# Reading a nanobody interface with a mycobacterial STAS domain protein

The starting design is a nanobody that sets its three CDR loops and part of its framework against a STAS domain protein from Mycobacterium.

Target: MSASENLSAVEGATLPHPCNAVDCAGARLFAHARSLATVVRVDGAIDAANANLVALAVRRISQIPSPLILDLSPLEFLGIAGFRELLVIHDEHRQAQLPCGVVVGSALRRLLEIFADHGLIIVDSVPEALRLIEEGMCERRESLSALAGKSDSRPSSASSAGTGG

Starting nanobody: QVQLQESGGGLVQAGGSLRLSCAASGSISSIYAMGWYRQAPGKEREFVAAITTGGITNYADSVKGRFTISRDNAKNTVYLQMNSLKPEDTAVYYCAVRKFWDPNFNYWGQGTQVTVSS

Folding the sequences together gives this model.
């Protein structure tokens, strides 16, 4: 059987298969579109040589505005350059009012011990992240409805000294 | 929407221990992390410790080995066991929670005073 015949017979179940991984020079990305989020699993290693390539690939996968779940549990190595890219991607989603959850593996956990106030949304698993996204969408819809009935407040230091809640 | 009830602060001699607790109620279903910050007079509020729903912890360097954070998911309550307290630990300790969709906004408690006498 030729490879072309196998591709023509492919059902949707093989599209997220390892054969369709995005290769990033030492790391591989496996993307799955879910109803509530895009899930990207990353294995291999992210170092200074490929961090930018991985970040570009993640951004291409998440171009359609939806929540992002980065499953880094199988990642074997994450250097500082990769960690910085992760923080940037997280901040980009935050500014777009979209969550970016991260499933932690051993490589990221080591860095989190060094960077205590990292700001990332750390979750145990992809199913947990999906549940948190769903719950947060309900709570956010209620919050945005209440906010739309009021003028914005803001003043910087006064509101931070006041008590957000 | 989130209510945080803090307790356990007080006055203690150097080398002593205190246990803080903070119970969350209200709109709590999307909370992914709970933790503690502290603020001494004239200083900025600083991170102390945090714990995720799954039990992943992190600590400020100044408290590692002396403080232990834990949580009871059924009660949505976080605890901070503070051992080997030093005068420099004197501060108002604030419970904080983060929700998944609002990850950069802490929801704050009213704070509890911890005073460590030398």
């Amino acid at each position: 059987m030729s490879a072309s015949e196998n591709l023509s017979a492919v059902e949707g179940a093989t599209l997220p298969h390892p054969c369709n991984a995005v290769d990033c020079a030492g790391a591989r990305l496996f993307a799955h579109a879910r109803s509530l989020a895009t899930v990207v699993r990353v294995d291999g290693a992210i170092d200074a040589a490929n961090a930018n390539l991985v970040a570009l690939a993640v951004r291409r996968i998440s171009q359609i505005p939806s929540p992002l779940i980065l499953d880094l549990s199988p990642l074997e190595f994450l250097g500082i350059a990769g960690f910085r890219e992760l923080l940037v991607i997280h901040d980009e989603h935050r500014q777009a009012q979209l969550p970016c959850g991260v499933v932690v593996g051993s490589a990221l956990r080591r860095l989190l011990e060094i960077f205590a106030d990292h700001g990332l949304i750390i979750v145990d698993s992809v199913p947990e992240a999906l549940r948190l996204i769903e719950e947060g969408m309900c709570e956010r819809r209620e919050s945005l409805s209440a906010l739309a009935g009021k003028s914005d407040s803001r003043p910087s230091s006064a509101s931070s000294a006041g008590t957000g809640g | 929407q989130v209510q945080l009830q803090e307790s356990g602060g007080g006055l203690v001699q150097a080398g002593g221990s205190l246990r803080l607790s903070c119970a969350a109620s209200g709109s709590i279903s999307s909370i992914y992390a709970m933790g503690w910050y502290r603020q001494a007079p004239g200083k900025e509020r600083e991170f102390v410790a945090a714990i995720t729903t799954g039990g992943i912890t992190n600590y400020a360097d100044s408290v590692k080995g002396r403080f232990t954070i834990s949580r009871d998911n059924a009660k949505n309550t976080v605890y901070l066991q503070m051992n080997s307290l030093k005068p420099e630990d004197t501060a108002v300790y604030y419970c904080a929670v983060r929700k998944f969709w609002d990850p950069n906004f802490n929801y704050w408690g009213q704070g509890t005073q911890v005073t460590v006498s030398s």

Numbering is sequential along each chain, not by an antibody convention. All structures and effects on binding here come from computation, with outcomes judged by a score rather than measured.

CDR1 meets the target's helical E135 and E139, while CDR2 lies along target I122 and D124. In CDR3, F100 and W101 cover a largely nonpolar patch around target P99 and I133. Each variant is built on the template, the best design so far.

## R98T + W101F

What happens when two large CDR3 side chains shrink?

Prediction: Binding is expected to be far weaker. Binder R98 only grazes target D117 and G119, whereas W101 spreads across target P67, P99, I133, G136, M137 and R140. The variant has no reliable pose, and either mutation could be responsible.

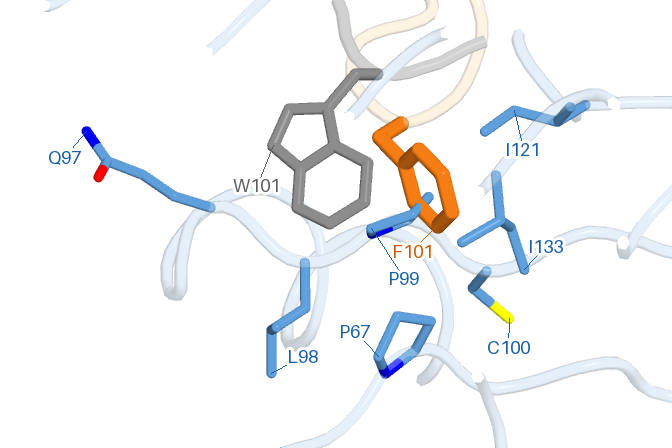
W101F laid onto the template's pose, with the old side chain gray, the new one orange, and target residues including P67, P99 and I133 blue. In every panel, a dashed line is a polar contact in that particular model; some don't hold up in repeat predictions, and the text doesn't count them.

## Y32D

How does an acid fare in place of this CDR1 tyrosine?

Prediction: The variant is far inferior by the score. The tyrosine rests on target I121, and with aspartate the nanobody cannot be placed confidently. A short, charged side chain probably makes a poor partner for that hydrocarbon surface.

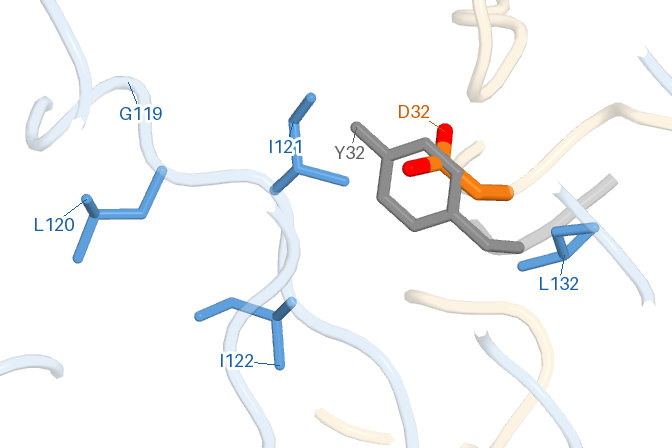
Y32D beside target L120, I121 and I122.

## G54S + W101F

What if CDR2 gains a serine while CDR3 takes a smaller ring?

Prediction: The pair is expected to reduce affinity. Serine still hydrogen-bonds to target D124, as the glycine backbone does, and binder T53 gains a bond to target E128. Phenylalanine keeps most of tryptophan's partners but loses target R140, and binder F100 leaves target V123. Thinner CDR3 packing may be the cost, though neither mutation is tested alone.

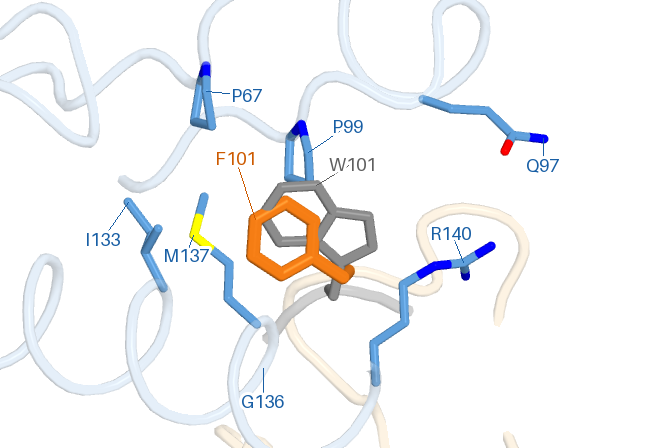
W101F among target P67, P99, I133, M137 and R140.

## I56Y + Y59W

What do bulkier aromatics do in CDR2?

Prediction: Modelled binding is much weaker. In the template, I56 fits against target V104 and R109, while Y59 hardly reaches target A116. No dependable pose emerges for the variant, so crowding by either ring remains a guess.

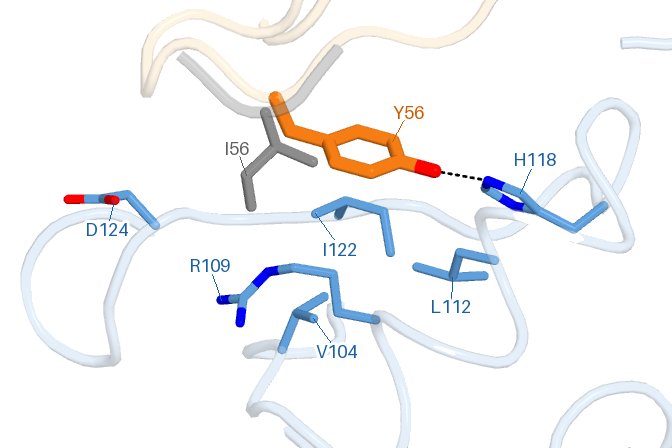
I56Y near target V104, R109 and I122.

## S29M + N104G

Suppose a CDR1 side chain grows and a CDR3 side chain disappears. Which way does the design move?

Prediction: It is superior by the score and becomes the template. Methionine keeps serine's backbone hydrogen bond to target E139 and its contact with target E135, and adds packing against E139. Glycine nearly lets go of target R94, which binder P103 now contacts. Meanwhile, binder I56 loses target R109, and binder F100 loses target V123.

Methionine may suit the nonpolar stems of the glutamates, and glycine may let CDR3 settle differently, but their contributions cannot be separated.

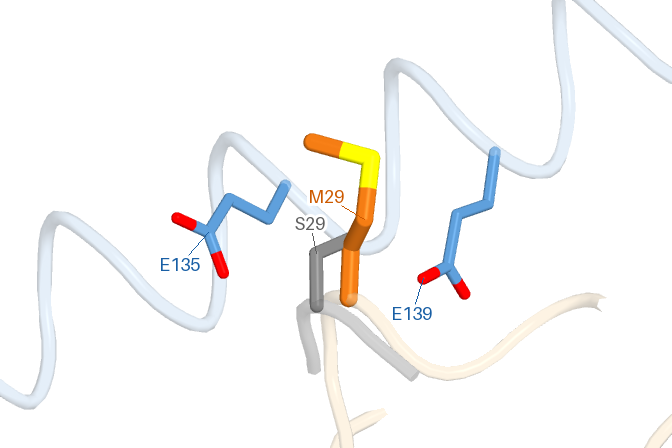
S29M alongside target E135 and E139.

## S30G + G54H

What comes of adding a glycine to CDR1 and replacing one in CDR2?

Prediction: Expected affinity falls sharply. Binder S30 hydrogen-bonds to target E139 through both backbone and side chain, and the binder's G54 backbone bonds to target D124. The variant lacks a convincing pose. Losing the hydroxyl or having to accommodate histidine's ring could each contribute.

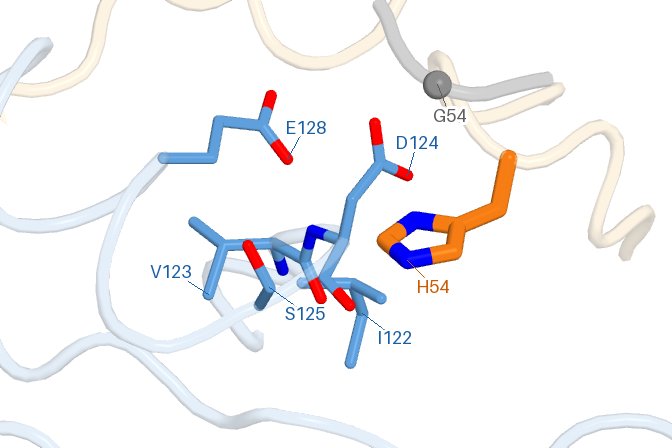
G54H near target D124, S125 and E128.

## F100V

How does a small, branched side chain compare with this CDR3 ring?

Prediction: The mutation is expected to enhance affinity, and the template now carries S29M + N104G + F100V. Valine retains target P99, I121, L132 and I133, giving up only target G101. No new contact explains the gain; perhaps a compact hydrophobic group fits the patch with less strain.

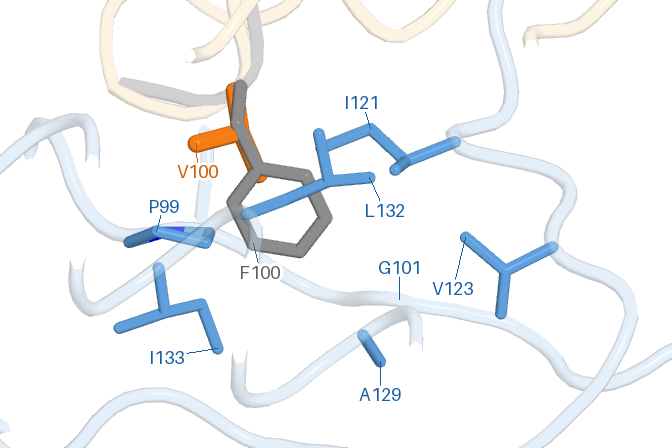
F100V among target P99, I121, L132 and I133.

## R98S

What follows when serine replaces the CDR3 arginine?

Prediction: Computed binding is far weaker. In the current template, R98 forms a salt bridge with target D117, whereas serine makes no lasting contact. Binder I28 also loses its backbone bond to target E139. New contacts from binder N58 to target H118 and binder P103 to target I121 do not compensate, which suggests that the charge pair matters.

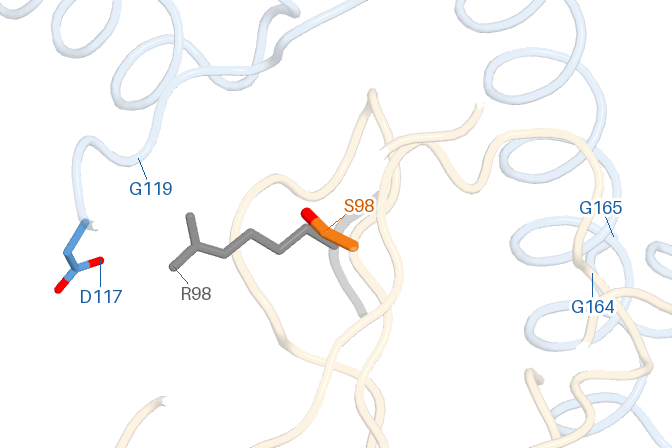
R98S near target D117 and G119.

## R98L + F105S

What if CDR3 turns nonpolar at one position and polar at another?

Prediction: By the score, this variant is greatly inferior. Leucine cannot reproduce arginine's salt bridge to target D117, and serine lacks the ring that binder F105 lays against target A161. The pose is uncertain. Lost charge is a plausible cause given R98S, though F105S may add to it.

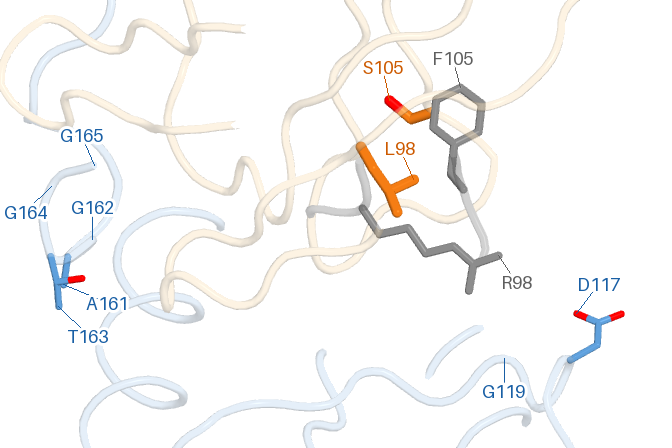
R98L + F105S with target D117, G119 and A161.

## S27I + R98Y

How about isoleucine in CDR1 with tyrosine in CDR3?

Prediction: Together they are expected to reduce affinity greatly. Binder S27 merely brushes target E139, while R98 pairs with target D117. The variant yields no trustworthy pose. Tyrosine offers bulk without positive charge, so the result fits a need for the salt bridge without ruling out harm from S27I.

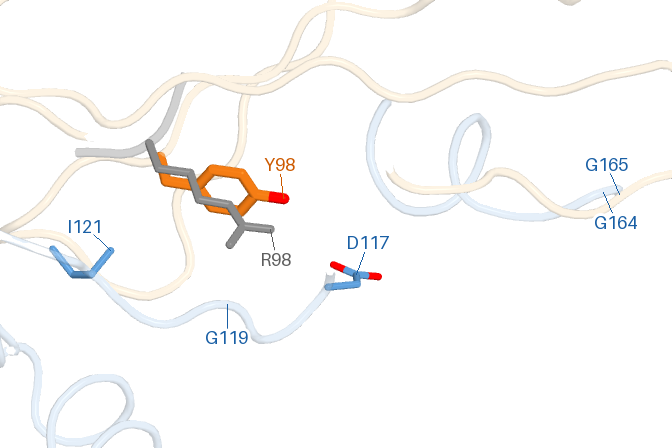
R98Y near target D117, G119 and I121.

## S30T

What difference does one added methyl group make in CDR1?

Prediction: The design is far inferior by the score. Threonine keeps the side-chain hydrogen bond to target E139 and gains packing against target E135 and G136. However, the backbone bonds from binder positions 28, 29 and 30 to target E139 all vanish, and binder W101 loses its packing against target I133.

Binder Y32 and Y37 gain contacts with target L120 and D117, respectively, without making up the difference. The branch probably displaces CDR1 from its hold on the glutamate.

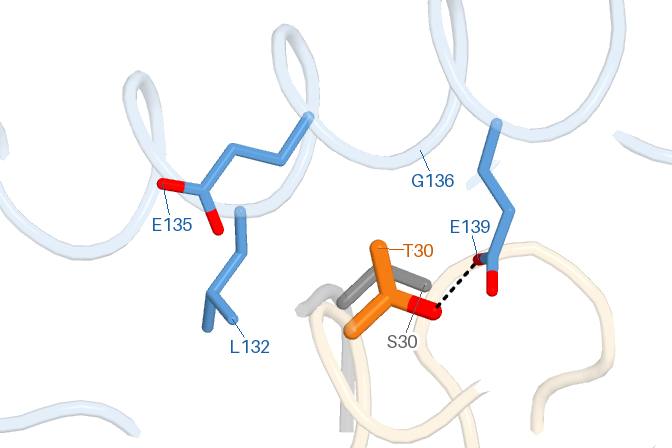
S30T beside target E135, G136 and E139.

## M29Y + P103W

Where do new aromatic rings in CDR1 and CDR3 take the design?

Prediction: Modelled binding is weaker. Tyrosine preserves methionine's contacts and adds a backbone bond to target R131. Tryptophan keeps proline's partner, target R94, and reaches target Q97, while binder T53 meets target E128. These gains do not explain the decline, although removing proline's restraint on the loop might.

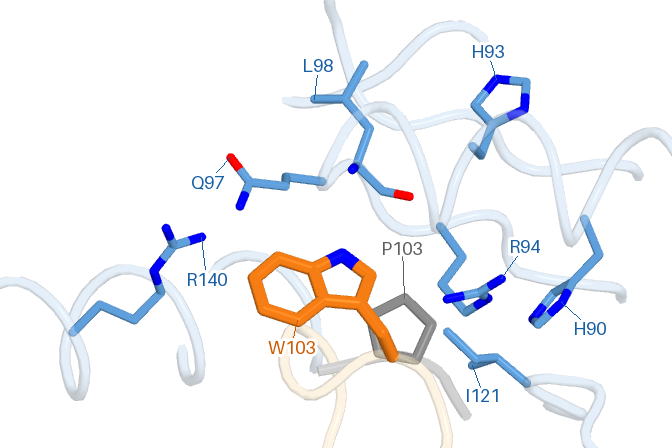
P103W near target H90, R94 and Q97.

## T52V + I56N

What happens when CDR2 changes polarity at two sites with little change in size?

Prediction: A large drop in affinity is expected. Binder T52 lies against target I122, and in this template I56 touches target V104, R109 and D124. Valine removes a hydroxyl, while asparagine puts an amide where hydrocarbon packs. With no secure pose, either could account for the loss.

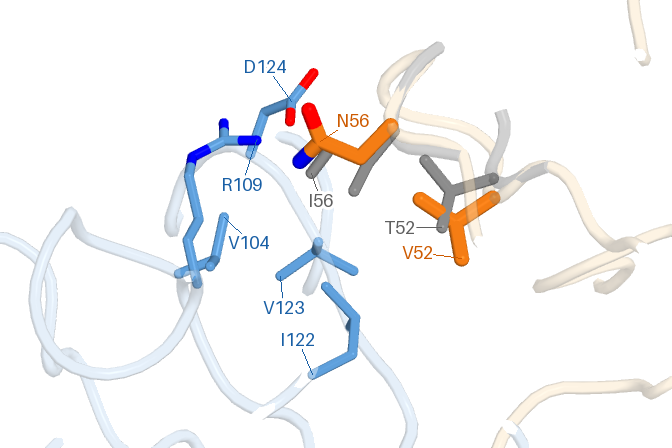
T52V + I56N laid onto the template's pose, near target V104, R109, I122 and D124.

## K99Y + N106Y

How do two more tyrosines fare in CDR3?

Prediction: Computed binding weakens greatly. Binder K99 makes a salt bridge with target E139, and binder N106 hydrogen-bonds to the backbone of target G164. The variant's placement is unresolved. Tyrosine cannot supply lysine's charge, a likely cost, but the other mutation may matter too.

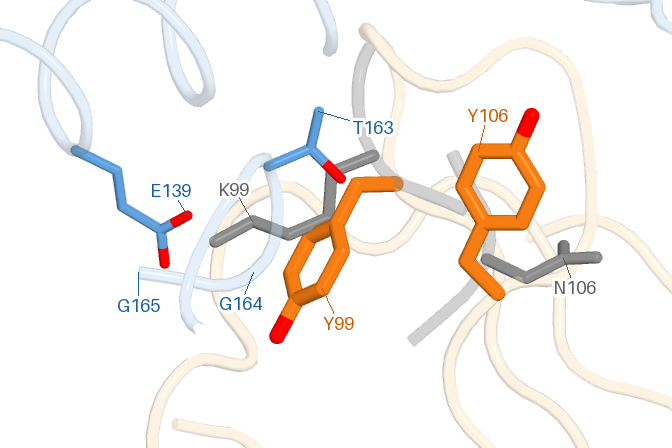
K99Y + N106Y with target E139, T163 and G164.

## I28T

What does a smaller, more polar residue do at this CDR1 position?

Prediction: Expected affinity is essentially unchanged, and the template keeps isoleucine. The backbone bond to target E139 fades to a glancing contact, while binder N58 gains a hydrogen bond to target H118. The two changes may offset each other.

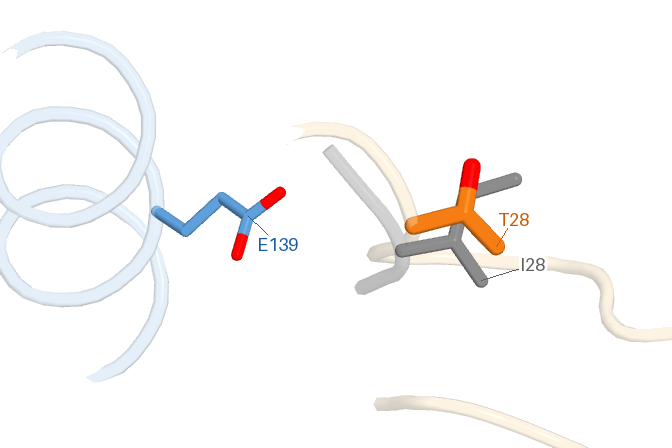
I28T beside target E139.

## N58T + G104K

What results from threonine in CDR2 and lysine in CDR3?

Prediction: The variant is inferior by the score. Threonine contacts target A116 just as asparagine does. Glycine skims target R94 and T163, but lysine finds no stable partner. It may restrict the loop or bring like charges together, although its effect is not isolated.

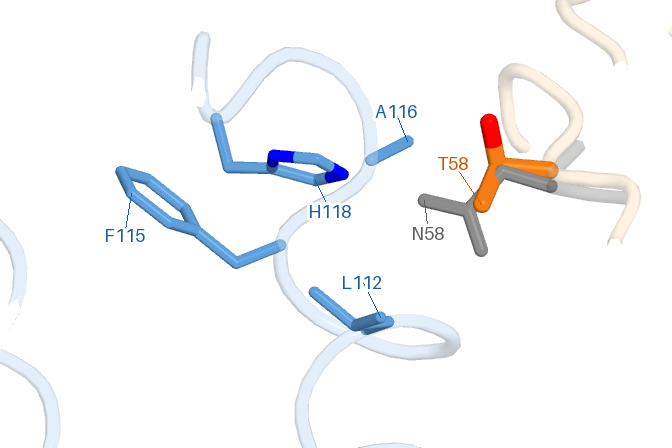
N58T near target F115, A116 and H118.

## The design with S29M + F100V + N104G

The best design overall carries these three mutations. Its predicted binding is far stronger than the starting nanobody's, and its interface is modelled with confidence.

Final nanobody: QVQLQESGGGLVQAGGSLRLSCAASGSIMSIYAMGWYRQAPGKEREFVAAITTGGITNYADSVKGRFTISRDNAKNTVYLQMNSLKPEDTAVYYCAVRKVWDPGFNYWGQGTQVTVSS

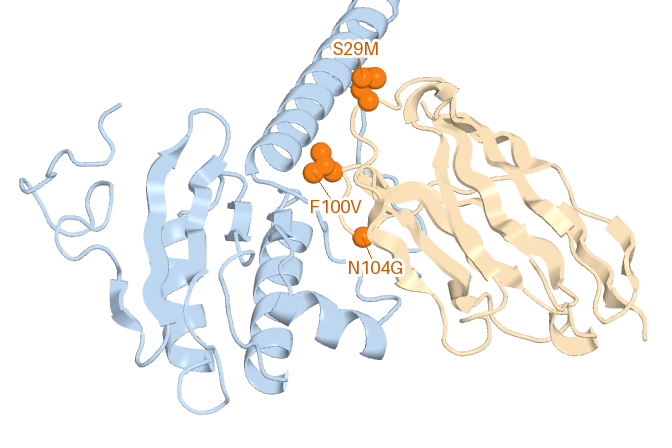
The whole final complex, with the target pale blue, the binder pale orange and the side chains that differ from the start as orange spheres.

## What does this target want from a binder?

The predictions favor positive side chains facing the target's acids: binder R98 at target D117 and, less certainly, binder K99 at target E139. They also favor a small, unbranched serine at binder position 30, with the CDR1 backbone bonded to that same glutamate.

For the nonpolar surface around target P99, I121 and I133, they favor an aromatic Y32, a compact V100 and probably the broad ring of W101 on the binder. Flexible, nonpolar M29 and minimal G104 are supported as a pair. Binder T52 and I56 supply CDR2 packing that seems worth keeping, though the evidence comes from double mutations.

The changes to avoid in the binder are removing the charge at 98, putting an acid at 32 and branching at 30. Extra bulk also calls for caution: every variant that introduces a tyrosine or tryptophan, always alongside another mutation, has weaker predicted binding, even when it gains contacts.